Client: The target is the GIY-YIG domain of structure-specific endonuclease subunit SLX1 homolog 1 from Trypanosoma cruzi.

Target sequence: RFHCVYLLTSLDPQCAGEYYIGYTVDPIRRLRQHNGEIVSGAWRTKRRGRPWELLCCVSGFGEDRIALKFEWCWQHPTKSTRLKTQ

Starting minibinder: MRIIRKTLDVPDPRSDRGERITVPYEVDEDGRRIILEGDDITIEVTRIPSLDLLRAVYVLAVLAAQ

A model of the two together, with the target as the first chain:
Amino acid sequence: RFHCVYLLTSLDPQCAGEYYIGYTVDPIRRLRQHNGEIVSGAWRTKRRGRPWELLCCVSGFGEDRIALKFEWCWQHPTKSTRLKTQ
Amino acid sequence: MRIIRKTLDVPDPRSDRGERITVPYEVDEDGRRIILEGDDITIEVTRIPSLDLLRAVYVLAVLAAQ
């Protein structure tokens, strides 16, 4: 079963260094949503930074629960106490 | 396609003492697919822009699998 946590980077020169981390079962379709080719609920990537490029995709989690925990940790590295102590 | 075996030096996510460990990983010769194997998890990364990001991904994946 495919569970992907992905990292986007902005190709807009005015948004250099901006990134977005998300979860999906279909990274190709999700990227199209972020770039406005189909309907999206992702306000942060719609508001600025288009076009977005998929920088990398992490998969192999086995369960969506593990993938979602990985996503949260990646989005909040300074709030994860395990990452701060290491 | 050829598989290249490499090693990654990472902080052990399970150590209270900040020990570092060496983790083997495999990469396609084009660098498009990376396979990392931990004790309880195996992950695949489509590509990686830096070793620091790969280290972070490994540590987070091990912690998420617990």
């Amino acid at each position: 079963r495919f569970h992907c946590v992905y990292l986007l980077t902005s190709l807009d020169p005015q948004c250099a260094g901006e990134y977005y981390i998300g979860y999906t079962v279909d990274p190709i379709r999700r990227l199209r949503q972020h770039n406005g080719e189909i309907v999206s609920g992702a306000w942060r990537t719609k508001r600025r930074g288009r076009p977005w490029e998929l920088l990398c995709c992490v998969s192999g989690f086995g369960e969506d629960r593990i993938a979602l925990k990985f996503e949260w940790c990646w989005q909040h590295p300074t709030k994860s106490t395990r990452l701060k102590t290491q | 396609m050829r598989i290249i075996r490499k090693t990654l030096d990472v902080p052990d996510p399970r150590s209270d003492r900040g020990e570092r460990i060496t983790v083997p990983y495999e990469v396609d010769e084009d660098g498009r697919r990376i396979i990392l194997e931990g004790d309880d998890i195996t992950i695949e990364v489509t590509r990686i822009p830096s070793l620091d990001l790969l280290r972070a991904v490994y540590v987070l994946a091990v912690l998420a699998a617990q």

Consultant: Every structure and binding outcome here is computed, not measured.

Client: Suppose the first step introduces R47Q+L60I into the binder. What happens to binding?

Consultant: Probably little change, so the starting design stays. Binder loop residue R47 hydrogen-bonds to the backbone of target L55, which glutamine only brushes. On the binder's helix, I60 meets target F70, C73 and W74 as leucine does, though binder L63 loses its backbone hydrogen bond to target K69.

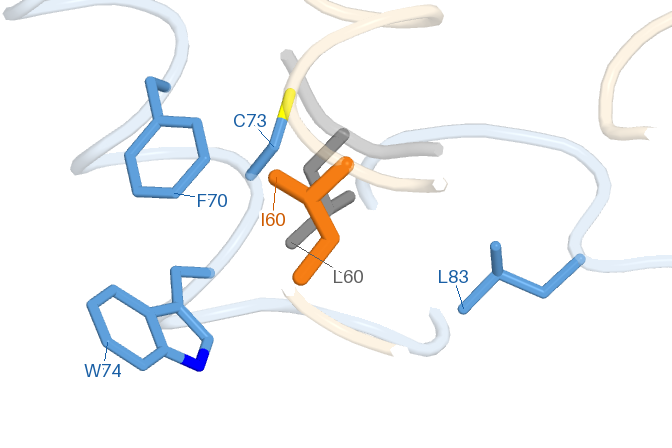
L60I beside target F70, C73, W74 and L83, with the old side chain gray, the new one orange and target residues blue. Here and below, any dashes link polar atoms that lie close in one sampled model; only those that persist from model to model count as bonds in the text.

Client: I'd welcome your opinion on whether P49I pushes affinity up or down.

Consultant: Up, by prediction, making this the best design so far. Either loop residue rests against target L55, but the binder shifts and its pairing strand slides by two residues. Binder T42 replaces E44 in backbone bonding with target S59, and binder E44 replaces T46 opposite target C57. Removing proline's rigid ring may permit this new alignment.

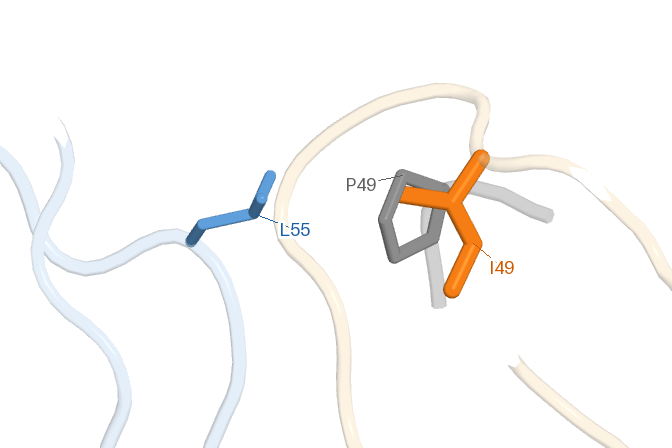
P49I beside target L55.

Client: Is the L60F+A61P variant worse at binding than the best design so far?

Consultant: Yes, it's predicted to be far worse, and is dropped. Binder L60 lies against target F70, C73, W74 and L83, and binder A61 against target F61 and F70. The variant cannot be placed reliably. Proline may break the helix, phenylalanine may crowd the interface, or both.

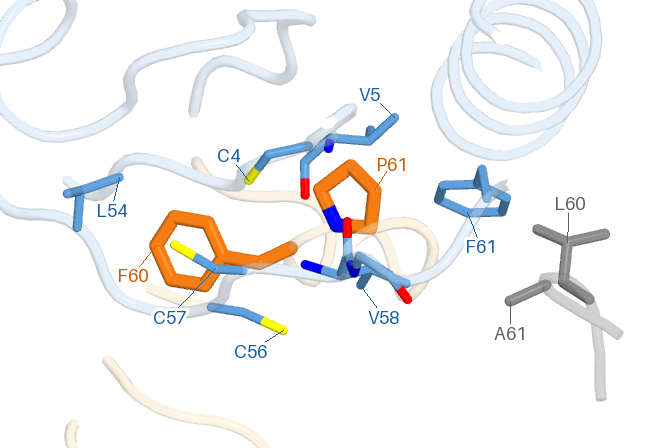
L60F+A61P laid onto the earlier design's pose, with target residues including C56, C57, V58 and F61.

Client: What would R47H+A64N do to binding?

Consultant: It would probably weaken, so neither is kept. Binder R47 now forms a salt bridge with target E53, where histidine makes a hydrogen bond; both touch target L55. Binder N64 meets target K69 and F70 as alanine does. A larger side chain may fit poorly there, but this step doesn't separate the mutations.

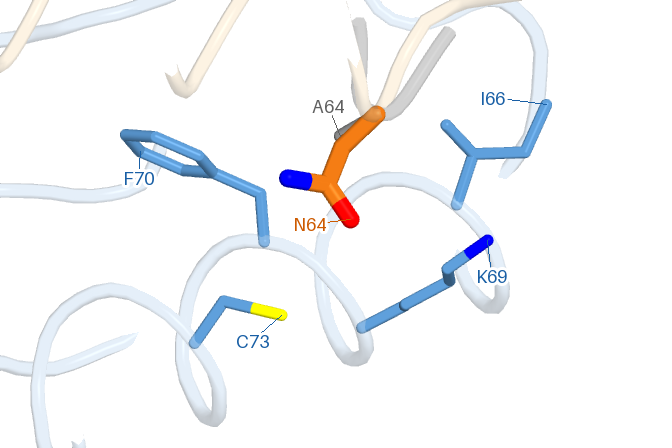
A64N with target I66, K69, F70 and C73.

Client: Does A65M move affinity up or down?

Consultant: Neither direction, the prediction suggests, so alanine stays. Binder A65 only grazes target I66. Methionine reaches target F61, and binder V45 gains contact with target L55, yet the added hydrophobic contact brings no evident benefit.

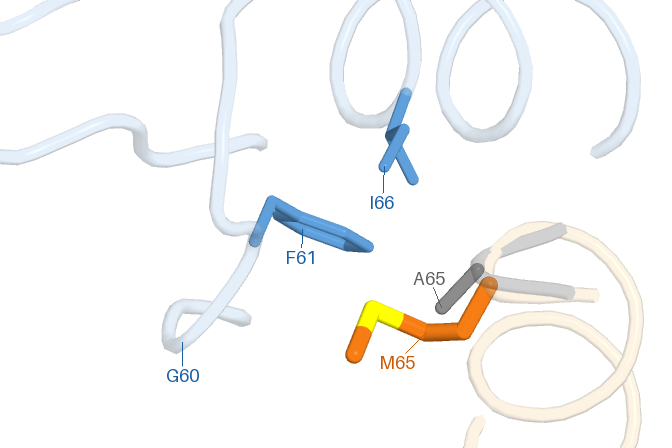
A65M with target G60, F61 and I66.

Client: Does D40G+L53Y bind worse than the best design so far?

Consultant: No, it's predicted to bind better, and both mutations carry forward. Binder L53 has no lasting contact in this pose, whereas tyrosine hydrogen-bonds to target W74 and leans on target T81. Binder position 40 skims target S59 and G60 either way, and binder V45 loosens from target C56. Tyrosine's reach and hydroxyl plausibly help, though glycine may contribute.

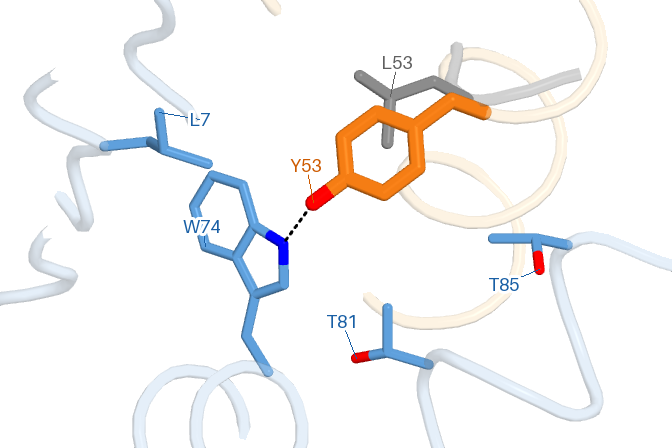
L53Y with target L7, W74, T81 and T85.

Client: Suppose R47H+A56R goes in. What happens?

Consultant: Predicted binding hardly changes, and neither is adopted. Histidine again trades the salt bridge with target E53 for a hydrogen bond. Binder position 56 finds no stable partner either way, and binder Y53 leaves target T81. Since histidine is tolerated here, A64N becomes the likelier cause of the earlier decline.

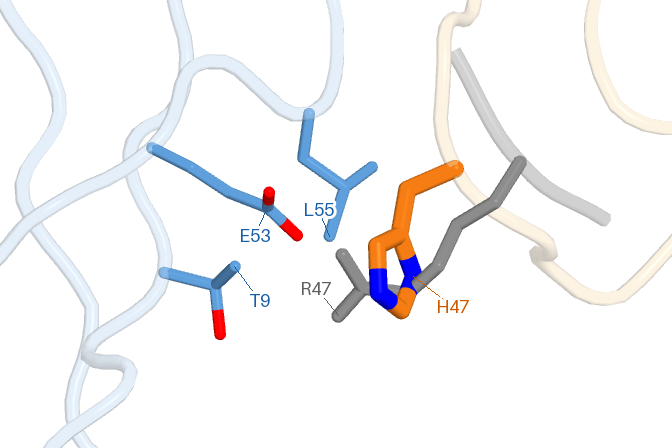
R47H with target T9, E53 and L55.

Client: Which way does T42H+A65L push affinity?

Consultant: Neither way in the model, so the design is unchanged. Binder position 42 bonds to target S59 through its backbone, which histidine does as well. Binder L65 reaches target F61, like methionine before it, and binder V45 regains target C56, without a net gain.

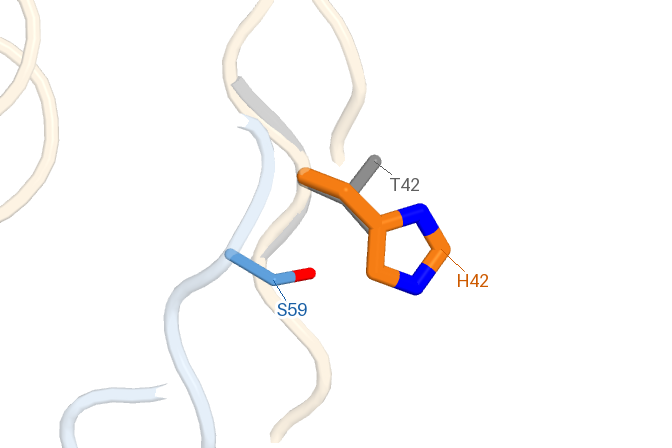
T42H beside target S59.

Client: Is Y53L+A61F a weaker binder than the best design so far?

Consultant: Yes, it's modelled as weaker and is set aside. Leucine touches target W74 but cannot keep tyrosine's hydrogen bond. The binder's new phenylalanine adds target V58 and G60 to alanine's partners, target F61 and F70. Meanwhile the strand slips back to its starting alignment, and binder I41 and I43 lose target F61 and V58 respectively. The bulky ring may be displacing them.

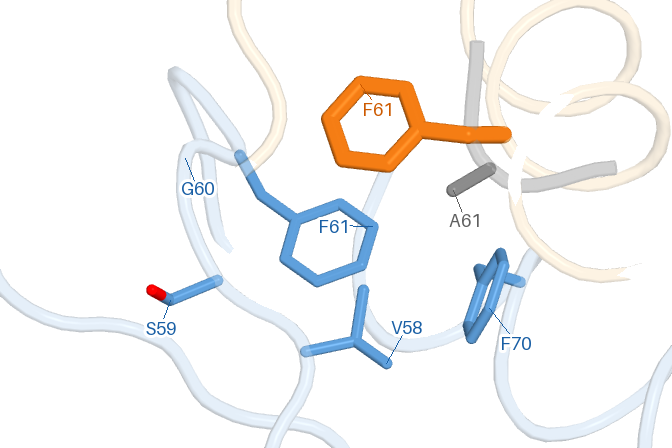
Binder A61F with target V58, S59, G60, F61 and F70.

Client: If the binder takes V45Y+A56D, what becomes of binding?

Consultant: It's expected to weaken, so both are discarded. Binder V45 only brushes target L55 and C56, while tyrosine settles against C56. Binder D56, like alanine, has no regular partner, and binder Y53 loses target T81. These contacts don't explain the decline.

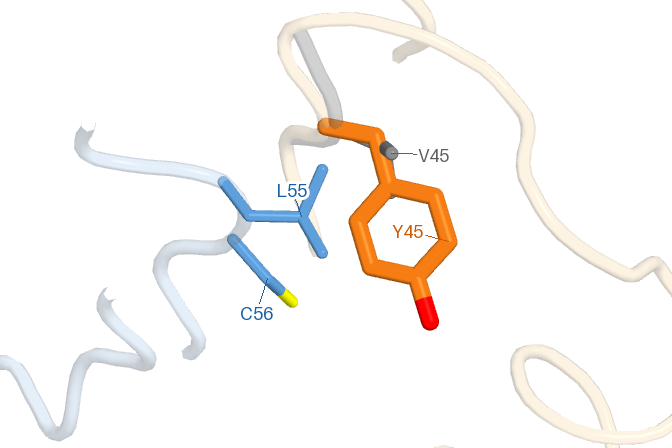
V45Y with target L55 and C56.

Client: What's your view of A56K: affinity up or down?

Consultant: Neither, as computed, and it isn't kept. Alanine makes no consistent contact and lysine merely skims target S80, so the new charge seems to have little to work with.

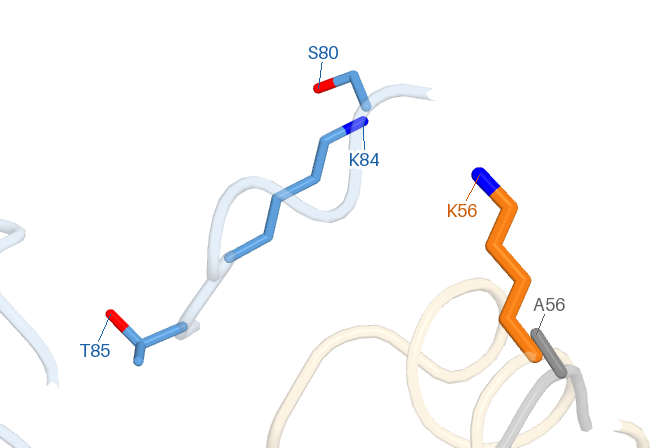
A56K with target S80, K84 and T85.

Client: Is T46D+I49A worse than the best design so far?

Consultant: Yes, predicted binding is far worse, so it's rejected. Binder T46 hydrogen-bonds to the backbone of target L54 and L55, whereas D46 pairs its backbone with target C57. Binder A49 scarcely reaches target L55, where isoleucine rests. The strand reverts to its starting alignment, perhaps because threonine's hydroxyl and isoleucine's bulk both help hold the newer one.

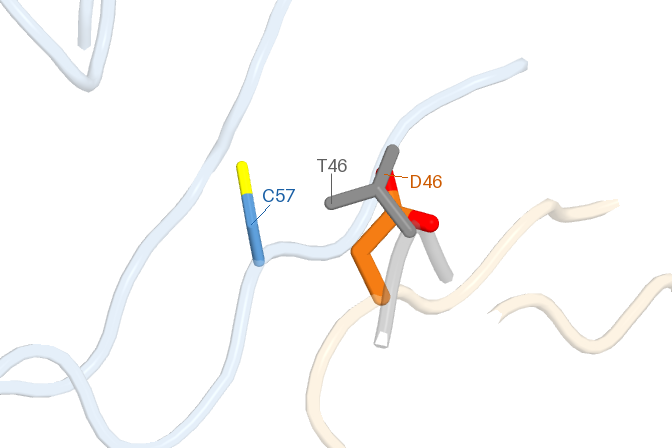
T46D beside target C57, with the old binder laid onto the new pose.

Client: Suppose the next step is R47V+L60V. How does binding respond?

Consultant: It would probably weaken sharply, and neither stays. Binder V47 keeps target L55 but loses the salt bridge to target E53. Binder V60 still meets target F70, C73 and W74, though its shorter side chain may fill that patch less well. The strand slips back again, and new bonds from binder P13 and D16 to target R82 apparently don't compensate. Either mutation could be responsible.

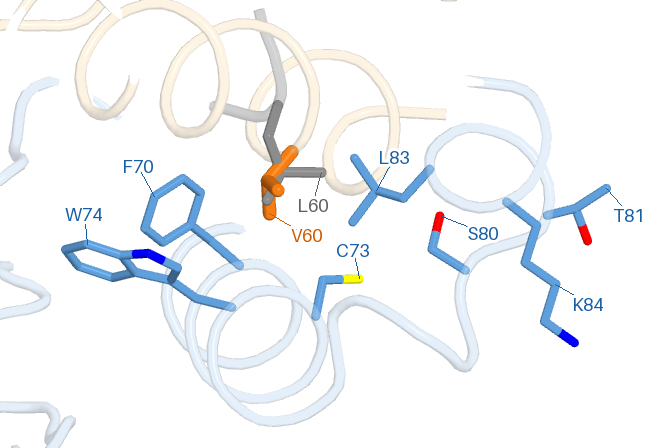
L60V with target residues including F70, C73, W74 and L83.

Client: Does A56R alone raise or lower affinity?

Consultant: Neither, according to the prediction, so A56 remains. Arginine engages the target no more steadily than alanine. Binder Y53 again loses target T81, which suggests that contact is dispensable.

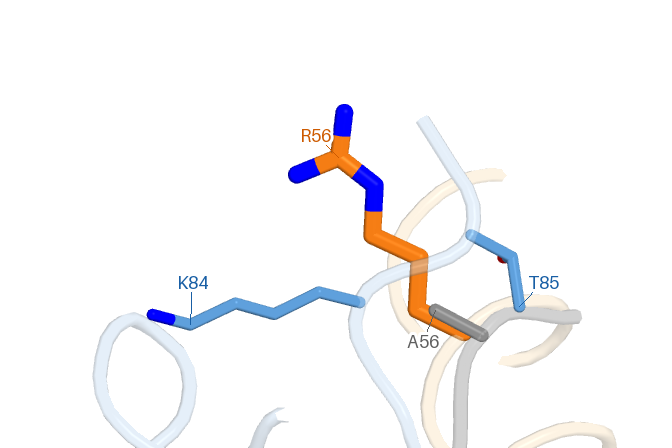
A56R with target K84 and T85.

Client: Does R33P+I48P bind less well than the best design so far?

Consultant: No, it's predicted to bind better, and both are kept. Neither original loop residue holds the target; P33 stays clear too, and P48 just grazes target L55. The gains lie elsewhere: binder R47 settles against target E53 and pairs its backbone with target L55, while binder Y53 exchanges target T81 for L7. Proline may stiffen a loop in a useful shape, though neither mutation can take sole credit.

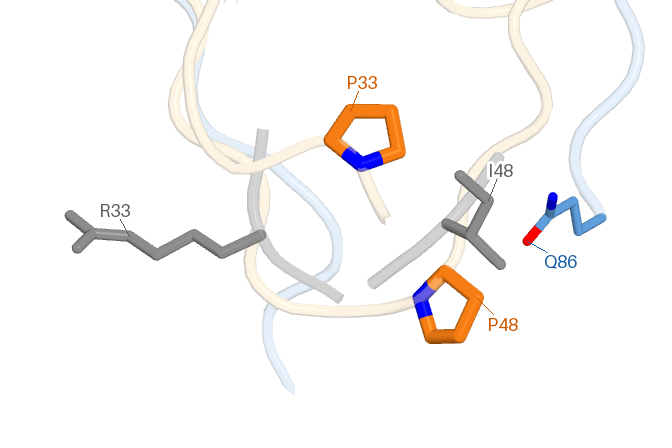
R33P+I48P with target Q86.

Client: What would happen with A56V+A64L?

Consultant: Binding would likely weaken, so the pair is dropped. Binder V56 gains only a glancing touch of target K84. Binder L64 adds target K69 and C73 to alanine's contact with F70, but binder L60 loses target W74. Extra bulk at 64 may prop the helix away from that patch.

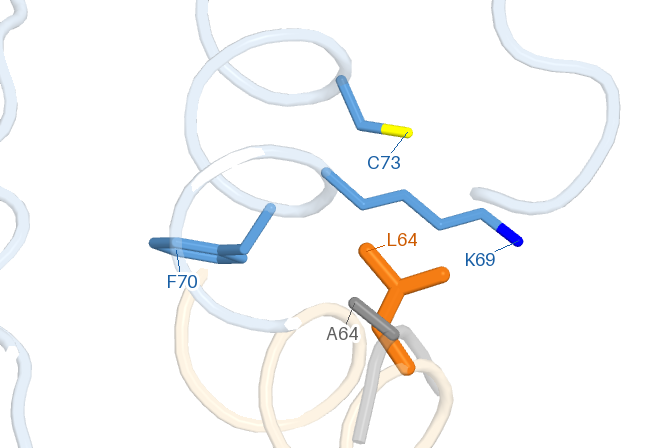
A64L with target K69, F70 and C73.

Client: Would you expect A64S+A65V to send affinity up or down?

Consultant: Neither direction is predicted, and the design stands. Binder S64 keeps alanine's contact with target F70, consistent with small size mattering there more than polarity. Binder V65 turns a faint touch of target F61 into a fuller one, again with no apparent reward.

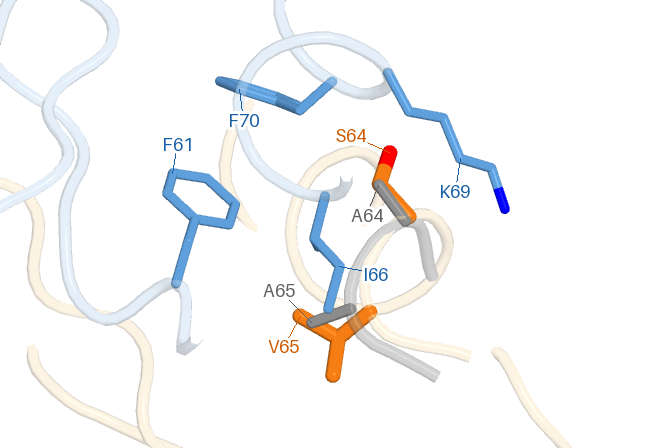
A64S+A65V with target F61, I66, K69 and F70.

Client: Is V10A+V57I worse at binding than the best design so far?

Consultant: No, they're comparable in the model, so neither mutation is adopted. Binder position 10 has no persistent contact either way. Binder I57 sits against target W74 as valine does, apparently with room for the extra carbon, although binder Y53 loses target L7.

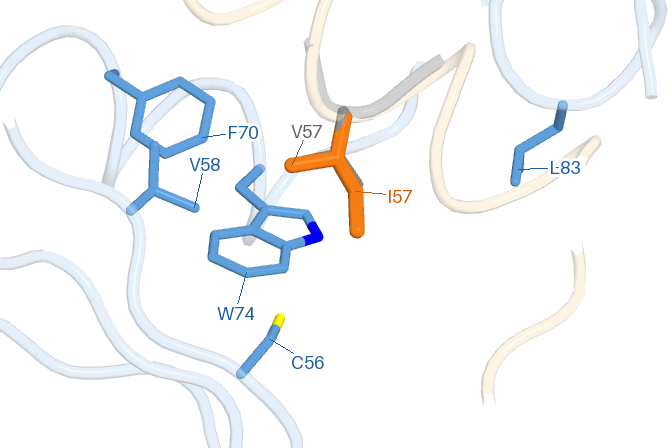
V57I with target C56, V58, F70, W74 and L83.

Client: Suppose V57A+A61F is introduced. What happens to binding?

Consultant: It's predicted to weaken greatly, and both are left out. Binder A57 gives up target W74 and hardly reaches F70. The binder's new phenylalanine adds target G60 to its contacts, binder I41 moves from target F61 to V58, and binder R47 loses its backbone bond with target L55. A gap at 57 and crowding at 61 may both contribute.

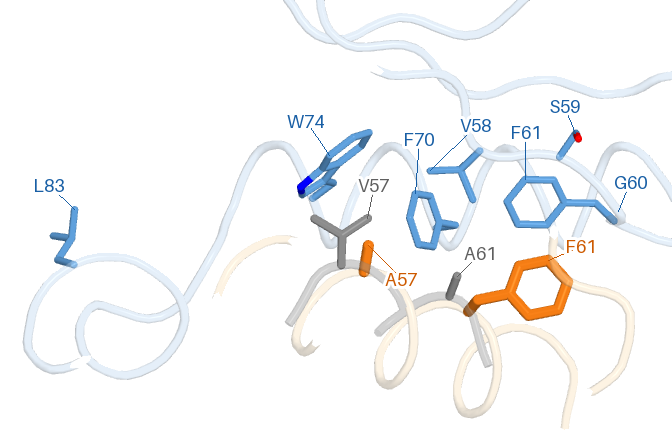
Binder V57A+A61F with target residues including V58, G60, F61, F70 and W74.

Client: Which design is best overall?

Consultant: The one carrying R33P+D40G+I48P+P49I+L53Y. It's predicted to bind far better than the start, with a confidently modelled interface.

Final sequence: MRIIRKTLDVPDPRSDRGERITVPYEVDEDGRPIILEGDGITIEVTRPISLDYLRAVYVLAVLAAQ

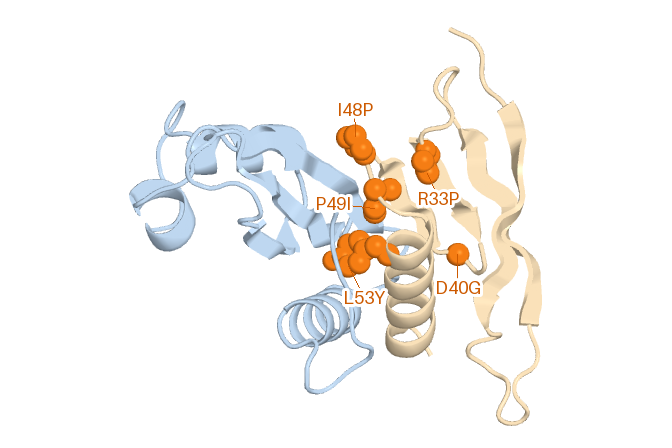
The final complex, with the target pale blue, the binder pale orange and side chains that differ from the start as orange spheres.

Client: So what does this target want from a binder?

Consultant: The predictions favor a strand and loop running along the target's strand, with binder T42 backbone-bonded to target S59, E44 to target C57, and T46 and R47 to target L55. Hydrophobic binder I41, I43 and I49 cover target F61, V58 and L55 respectively. Arginine at 47 suits target E53, though histidine seems tolerated, and the loop prolines at 33 and 48 are favored as a pair.

On the binder's helix, they favor tyrosine at 53 to hydrogen-bond with target W74, valine or isoleucine at 57 against that same ring, and a leucine-sized aliphatic residue at 60 over target F70, C73 and W74. Binder positions 61 and 64, facing target F70, do best small.

They argue against bulk at 61 or 64, proline within the helix, aspartate at 46, and shrinking 49, 57 or 60, although those warnings all come from paired mutations. Positive charge at 56 and larger hydrophobic residues at 65 bring no predicted gain.